The target was an MmcQ/YjbR family DNA-binding protein from Prevotella: MNIEDFRNHCLSLKEVSEEMHFDKSKNDYDHNILVFSIGNKWFCLVNIEVFYCCILKSSPDVSADLQAEYDAVRPAYHMNHRHWISVFFNQDMPDSHIIEHVDEAYHRVLSSLPKYECHKLV

The starting binder was a nanobody, numbered here sequentially rather than by an antibody scheme: QLQLVESGGGLVQAGGSLRLSCTASGSTYIMGWFRQGPGKEREFVAYIFWDDGNSYYADSVKGRFTISRDNAKNTLYLQMNSLKSEDTAVYYCAAATPENPLAVVWGKGTRVTVSS

Here is the predicted structure of the unmutated complex.
Amino acid sequence: MNIEDFRNHCLSLKEVSEEMHFDKSKNDYDHNILVFSIGNKWFCLVNIEVFYCCILKSSPDVSADLQAEYDAVRPAYHMNHRHWISVFFNQDMPDSHIIEHVDEAYHRVLSSLPKYECHKLV
Amino acid sequence: QLQLVESGGGLVQAGGSLRLSCTASGSTYIMGWFRQGPGKEREFVAYIFWDDGNSYYADSVKGRFTISRDNAKNTLYLQMNSLKSEDTAVYYCAAATPENPLAVVWGKGTRVTVSS
Repeated sequence: MNIEDFRNHCLSLKEVSEEMHFDKSKNDYDHNILVFSIGNKWFCLVNIEVFYCCILKSSPDVSADLQAEYDAVRPAYHMNHRHWISVFFNQDMPDSHIIEHVDEAYHRVLSSLPKYECHKLV
Repeated sequence: QLQLVESGGGLVQAGGSLRLSCTASGSTYIMGWFRQGPGKEREFVAYIFWDDGNSYYADSVKGRFTISRDNAKNTLYLQMNSLKSEDTAVYYCAAATPENPLAVVWGKGTRVTVSS
């Protein structure tokens, strides 16, 4: 799975937008981070220049379970690590499972939107 | 800011070997090697998790290249064996800090030329 396949999957989800959120950062290293969001809430982050992992919205129980099961899943220390995970590609988690967790991250954020936004997407 | 200094590039005959080194100025979470050949895009070579040494390779170098680390010297290595002309490139050390695996720091690169 390459960056274009991953990006296209994220954008195929209903009402997803993408943004280079950190392009104004004084830290040059953040300028290549692409953020996928719904309703101004993030669910997935990747580096478009160095496509080796993604950061996904999660929950404390799911985060703990996945980290215990997969070497590919690690804490997202930059984020609230109870609610975010780092998922590394091309290790012990198949691409299909990674995509399932992208969808899980999307639906987790979707369920947190105001009712009128959820109505529009369901 | 994390800084990376590569060394060990040079001219080598096809079938030969070369070892690259990269010293980091601070703590890292992941370190790796990327390369850019003439007229090509930068491509992944290998990376290693700093804490447990778990490593991963591009198919084009698997079985020929070995990534390793020395925690005491804060240094990353790439042992390149059975070199081919296709391995001619500028090799870049890359690292991510524990704070953000998406924020990647690059070295200046070291040139490897494989002659036939």

The site on the target combined hydrophobic strand residues (Ile33, Leu45, Val46, Cys53, Ile55 and Phe88) with Tyr29 on a helix and Val50, Tyr52, Tyr77 and His78 in loops. Leu102, in the binder's third complementarity-determining region (CDR3), lay against the strands, while binder Asp51 and Asp52 formed salt bridges with target Arg74. All structures, and all verdicts on whether a change helped or hurt binding, came from computation rather than experiment.

The first variant, V104M, ranked worse than the start. In CDR3, Val104 had rested on target Val50, whereas the methionine could not be placed reliably. A compact, branched side chain may suit this surface better than a long, flexible one.

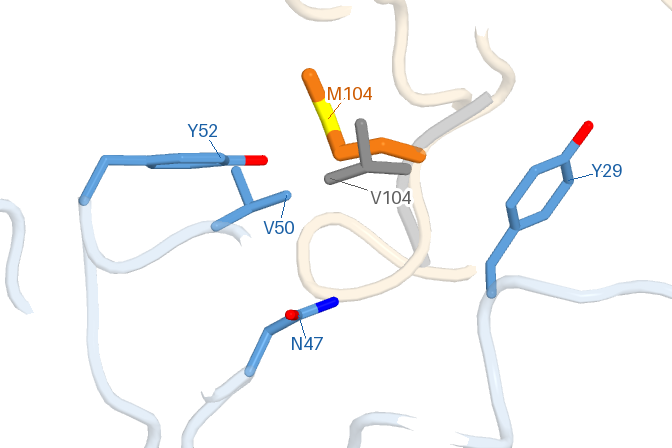
V104M beside target Val50 and Tyr52, with the old side chain gray, the new one orange and target residues blue. Each close-up shows one of several predicted models, with close polar atoms joined by dashes; the description keeps to bonds found in a majority of the models.

E99Q left predicted binding essentially unchanged and was not kept. Both binder residues made a backbone-to-backbone hydrogen bond with target His78, and glutamine added another through its backbone. Contact through the main chain may explain why the charge mattered little.

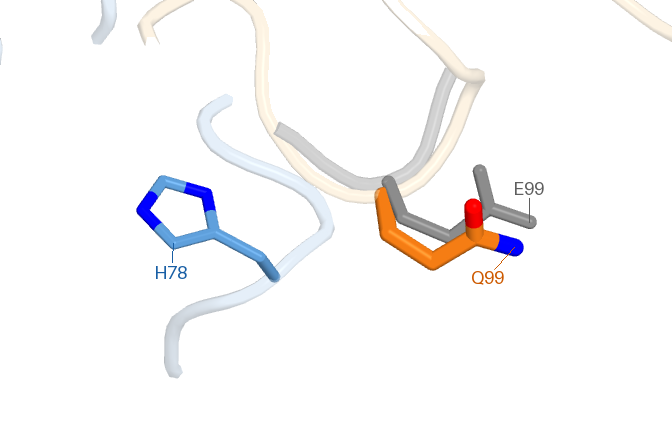
E99Q near target His78.

I30V+N100R+A103P was predicted to destabilize the complex. Binder Ile30 had contacted target Tyr52 and Phe88, while binder Asn100 and Ala103 had met target His78 and Tyr29, respectively. The new residues had no dependable modelled positions, and no single change could be blamed.

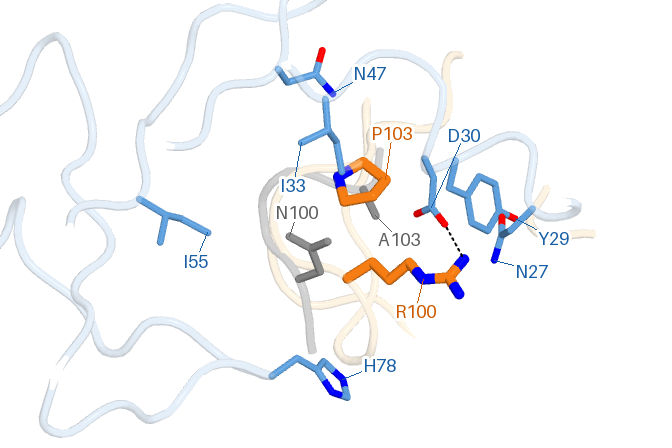
N100R and A103P with target Tyr29, Asp30 and His78.

P98L ranked about level with the start, which remained the running best. Leucine turned a glancing contact with target Tyr77 into fuller packing, but binder Pro101 lost contact with target Ile55, perhaps offsetting the gain.

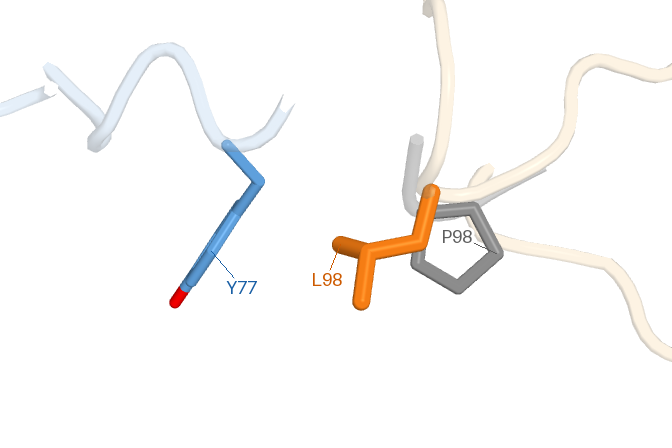
P98L next to target Tyr77.

With A103F, predicted affinity decreased. The binder's small alanine had fitted against target Tyr29, and the phenylalanine's placement was uncertain. There may be too little room here for a ring.

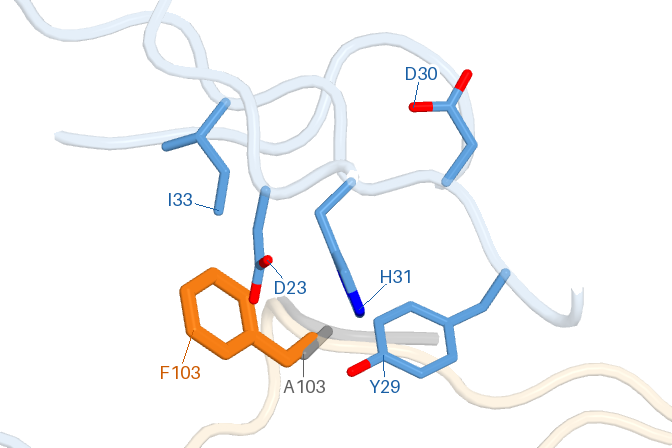
A103F among target Tyr29, Asp30, His31 and Ile33.

I30V+F49L+V104I improved predicted binding and became the running best. Binder Val30 retained the contacts with target Tyr52 and Phe88. Binder Leu49 stayed on target Phe88 and exchanged target Arg74 for Gln91, and binder Ile104 reached target Tyr52 as well as Val50. Target Tyr52 also gained packing from binder Phe34 and traded a hydrogen bond with the binder backbone at Pro101 for one at Gly32. A better fit around this tyrosine plausibly outweighed the new proximity of two negative charges, binder Asp52 and target Asp71, although the credit could not be divided among the changes.

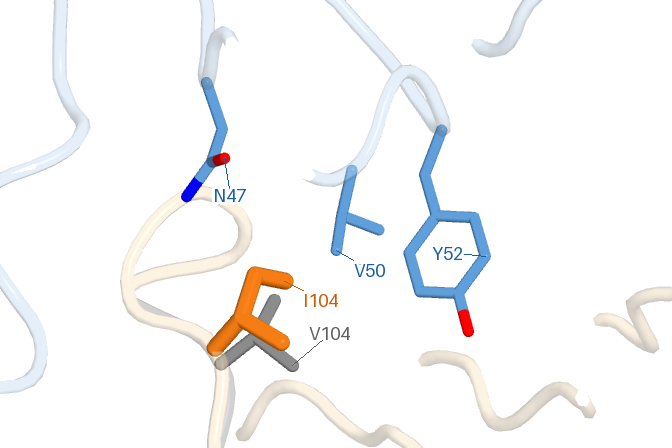
V104I with target Asn47, Val50 and Tyr52.

Y47N ranked far worse than this new running best. The binder's framework tyrosine had packed against target Tyr52 and Gln91 and hydrogen-bonded to target Gln91 and the Phe89 backbone. Asparagine, which was not modelled with confidence, can also form hydrogen bonds but is probably too short to span these partners.

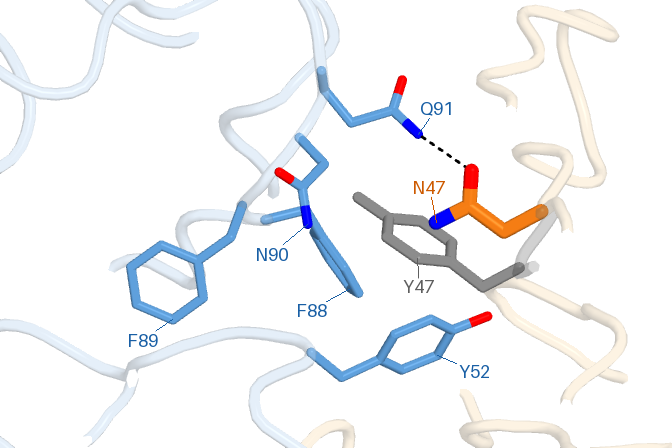
Y47N facing target Tyr52, Phe89 and Gln91.

L49V sharply reduced predicted binding. The binder's leucine had reached target Phe88 and Gln91, but no trustworthy arrangement emerged for valine. Being shorter and branched nearer the backbone, it may have fallen short of them.

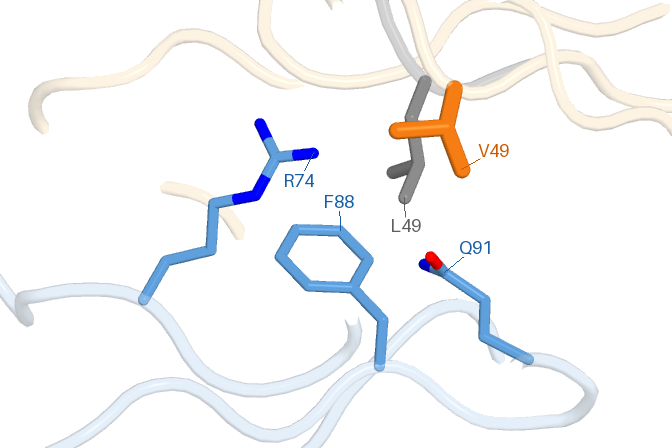
L49V near target Arg74, Phe88 and Gln91.

V30I+N54S+N100R was predicted to destabilize the complex greatly. Binder Val30 had lain against target Tyr52 and Phe88, binder Asn54 had grazed target Asp71 and Gln91, and binder Asn100 had met target His78. The new contacts were unresolved. Its appearance in another losing combination made N100R suspect without isolating its effect.

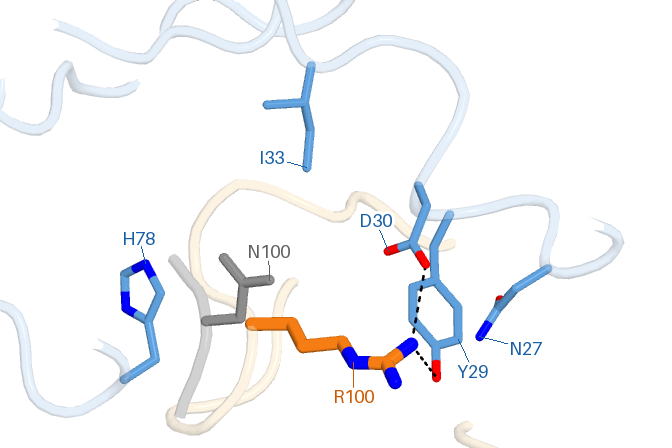
N100R with target Tyr29, Asp30 and His78.

Predicted affinity fell steeply with N54Y. In the binder's CDR2, Asn54 had only brushed target Asp71 and Gln91, so its contacts did not explain the loss. The tyrosine had no reliable placement, and its bulk may have disturbed the loop.

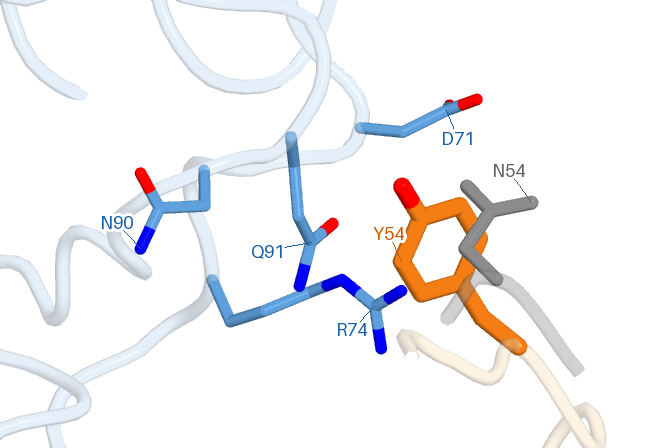
N54Y beside target Asp71, Arg74 and Gln91.

L49N ranked far below the running best. The binder's contacts with target Phe88 and Gln91 gave way to an uncertain geometry. Asparagine is close to leucine in shape but polar, which suggests that this position needs hydrophobic character as well as reach.

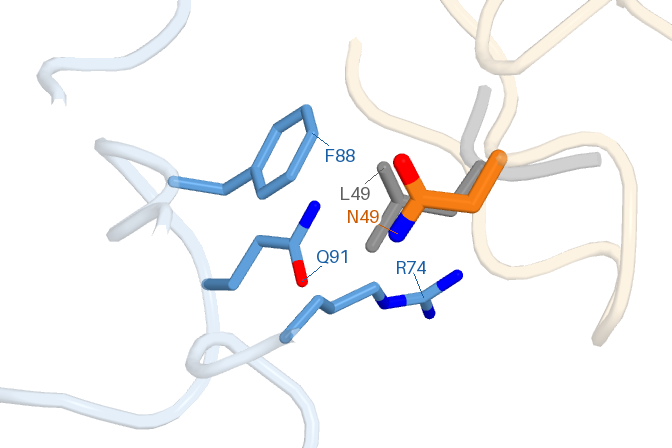
L49N facing target Phe88 and Gln91.

I104M reduced predicted binding. Methionine kept the packing against target Val50 and Tyr52 and added a main-chain hydrogen bond to target Asp30. Other contacts shifted both ways: binder Pro101, for example, left target Cys53 for His78, and the backbone of binder Ala94 lost a hydrogen bond to target Tyr52. Methionine had now lost to both valine and isoleucine, consistent with a preference for β-branching.

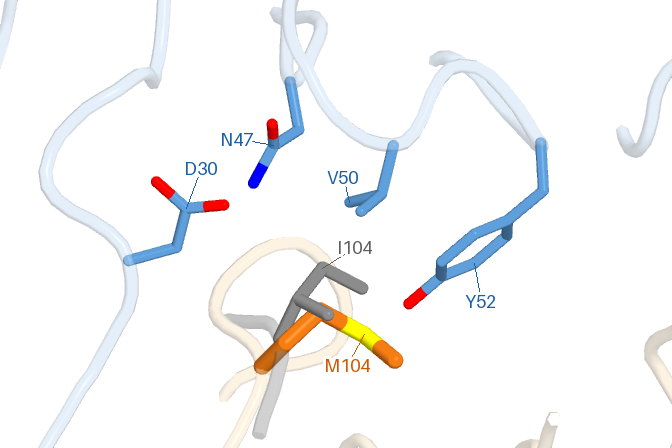
I104M among target Asp30, Val50 and Tyr52.

P101V was predicted to stabilize the complex and was carried forward. Valine touched target Cys53 and Ile55 just as proline had, while neighbouring binder Asn100 gained a hydrogen bond to target His78. Removing the proline ring may have let CDR3 settle without sacrificing hydrophobic contact.

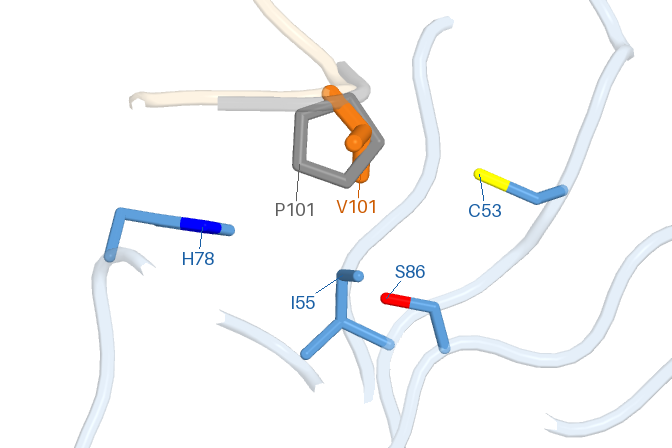
P101V with target Cys53, Ile55 and His78.

For G32V+D51Q+Y56D, predicted binding was much reduced. The original binder residues had supplied, in order, a backbone hydrogen bond to target Tyr52, a salt bridge to target Arg74 and packing against target Asn90. None of the replacements could be located with confidence. Crowding, lost charge pairing or the missing ring could each have contributed.

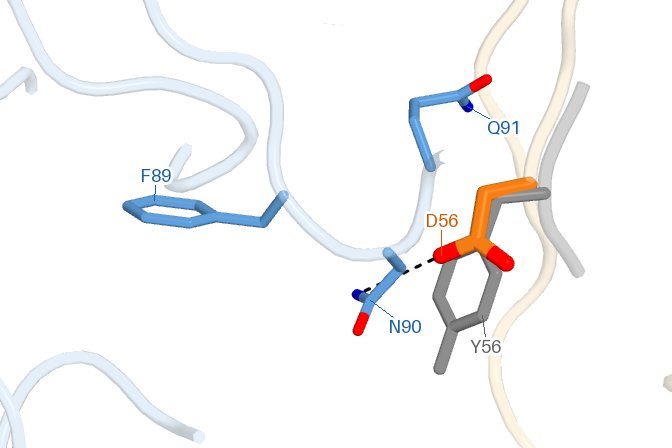
Y56D near target Phe89, Asn90 and Gln91.

P98R made no appreciable difference to predicted affinity and was set aside. Arginine lay more fully against target Tyr77 than proline had, but binder Asn100 lost its hydrogen bond to target His78. As with leucine, a local gain came with a loss nearby.

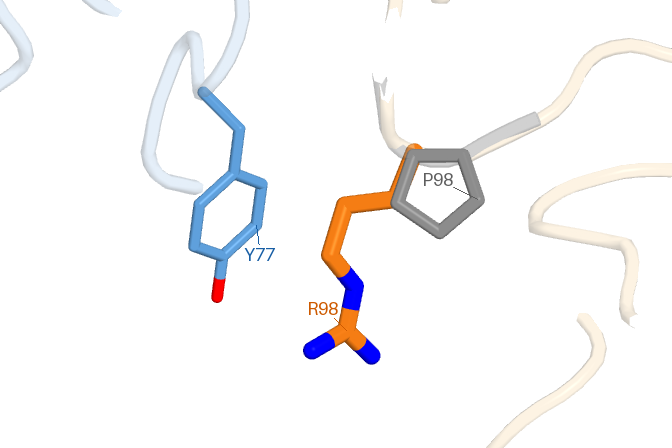
P98R beside target Tyr77.

L49E was predicted to be strongly destabilizing. Where the binder's leucine had covered target Phe88 and Gln91, glutamate had no well-defined position. Although target Arg74 was close, burying a carboxylate against an aromatic surface was probably too costly.

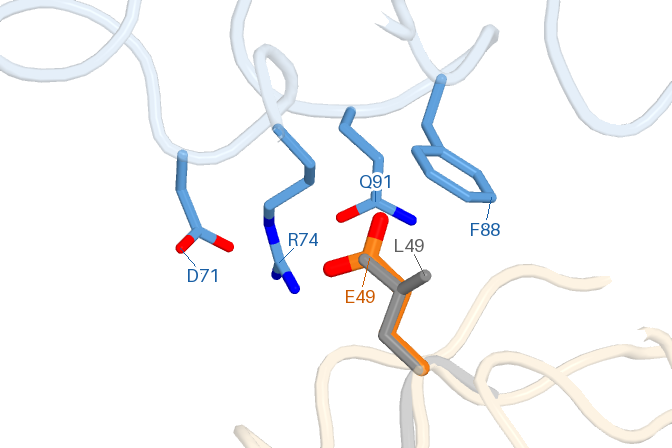
L49E, laid onto the earlier design's pose, with target Asp71, Arg74, Phe88 and Gln91.

Y47M+D52N+N100Q ranked worse than the running best. Binder Met47 still touched target Tyr52 and Phe88 but lacked the tyrosine's hydrogen bonds. Binder Asn52 removed the like-charge pairing with target Asp71 at the price of the salt bridge to target Arg74, and binder Gln100 did not hold target His78. Each change gave up a polar interaction, so any might have been responsible.

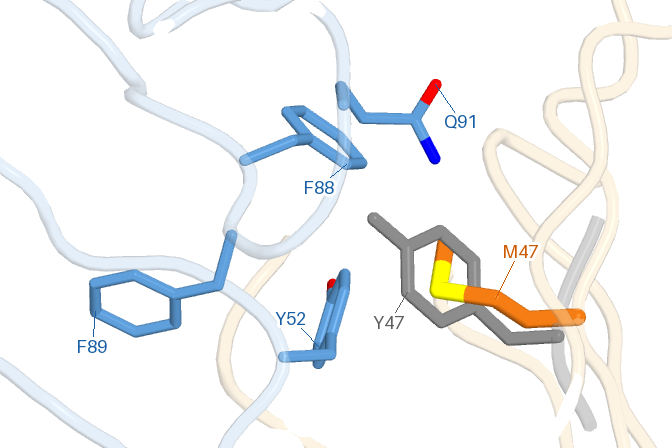
Y47M among target Tyr52, Phe88, Phe89 and Gln91.

With Y29K, predicted affinity increased greatly, and the change was kept. In the binder's CDR1, tyrosine had contacted target Arg74, Tyr77 and Phe88, of which lysine retained only Tyr77. Elsewhere, binder Val101 reached target Tyr77, and the target's own Tyr29 gained packing from binder Thr97 and a main-chain hydrogen bond with binder Ile104. The lysine formed no salt bridge, so the benefit may have been indirect, with removal of the ring letting CDR3 seat more closely.

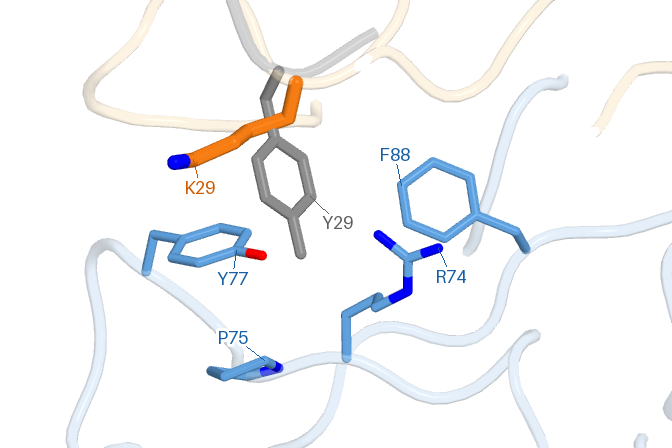
Y29K beside target Arg74, Tyr77 and Phe88.

The best design overall carried Y29K+I30V+F49L+P101V+V104I and ranked far better than the start: QLQLVESGGGLVQAGGSLRLSCTASGSTKVMGWFRQGPGKEREFVAYILWDDGNSYYADSVKGRFTISRDNAKNTLYLQMNSLKSEDTAVYYCAAATPENVLAIVWGKGTRVTVSS

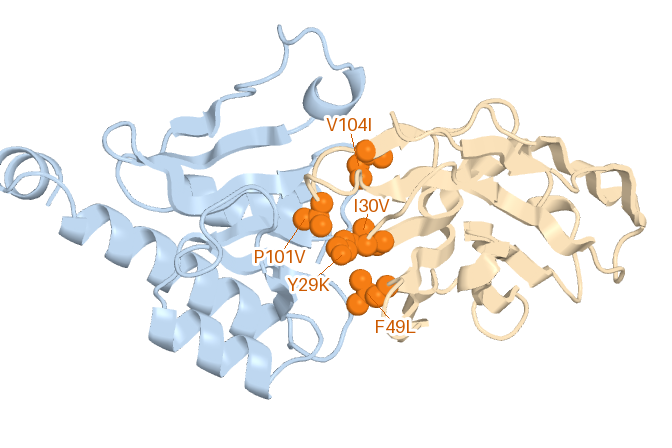
The final complex, with the target pale blue, the binder pale orange and side chains that differ from the start as orange spheres.

Against this target, the predictions favor a binder whose CDR3 presents aliphatic side chains: Val101 and Leu102 on the strand surface around target Cys53 and Ile55, and a β-branched residue at 104 on target Val50 and Tyr52. Small binder Ala103 suits the contact with target Tyr29. Target Tyr52 and Phe88 form a further hydrophobic focus, covered by binder Val30, Phe34, Tyr47 and Leu49. Binder position 47 appears to need tyrosine's reach and hydrogen bonding, and position 49 a nonpolar side chain longer than valine. At binder position 29, lysine is strongly preferred to tyrosine.

The favored design also keeps binder Asp51 and Asp52 on target Arg74 and binder Asn100 on target His78, although these were changed only in combinations. On the binder, the predictions argue against methionine at 104, large rings at 54 and 103, asparagine at 47, and short, polar or acidic residues at 49. Binder positions 98 and 99 tolerated the changes tried, but their added contacts brought no predicted gain.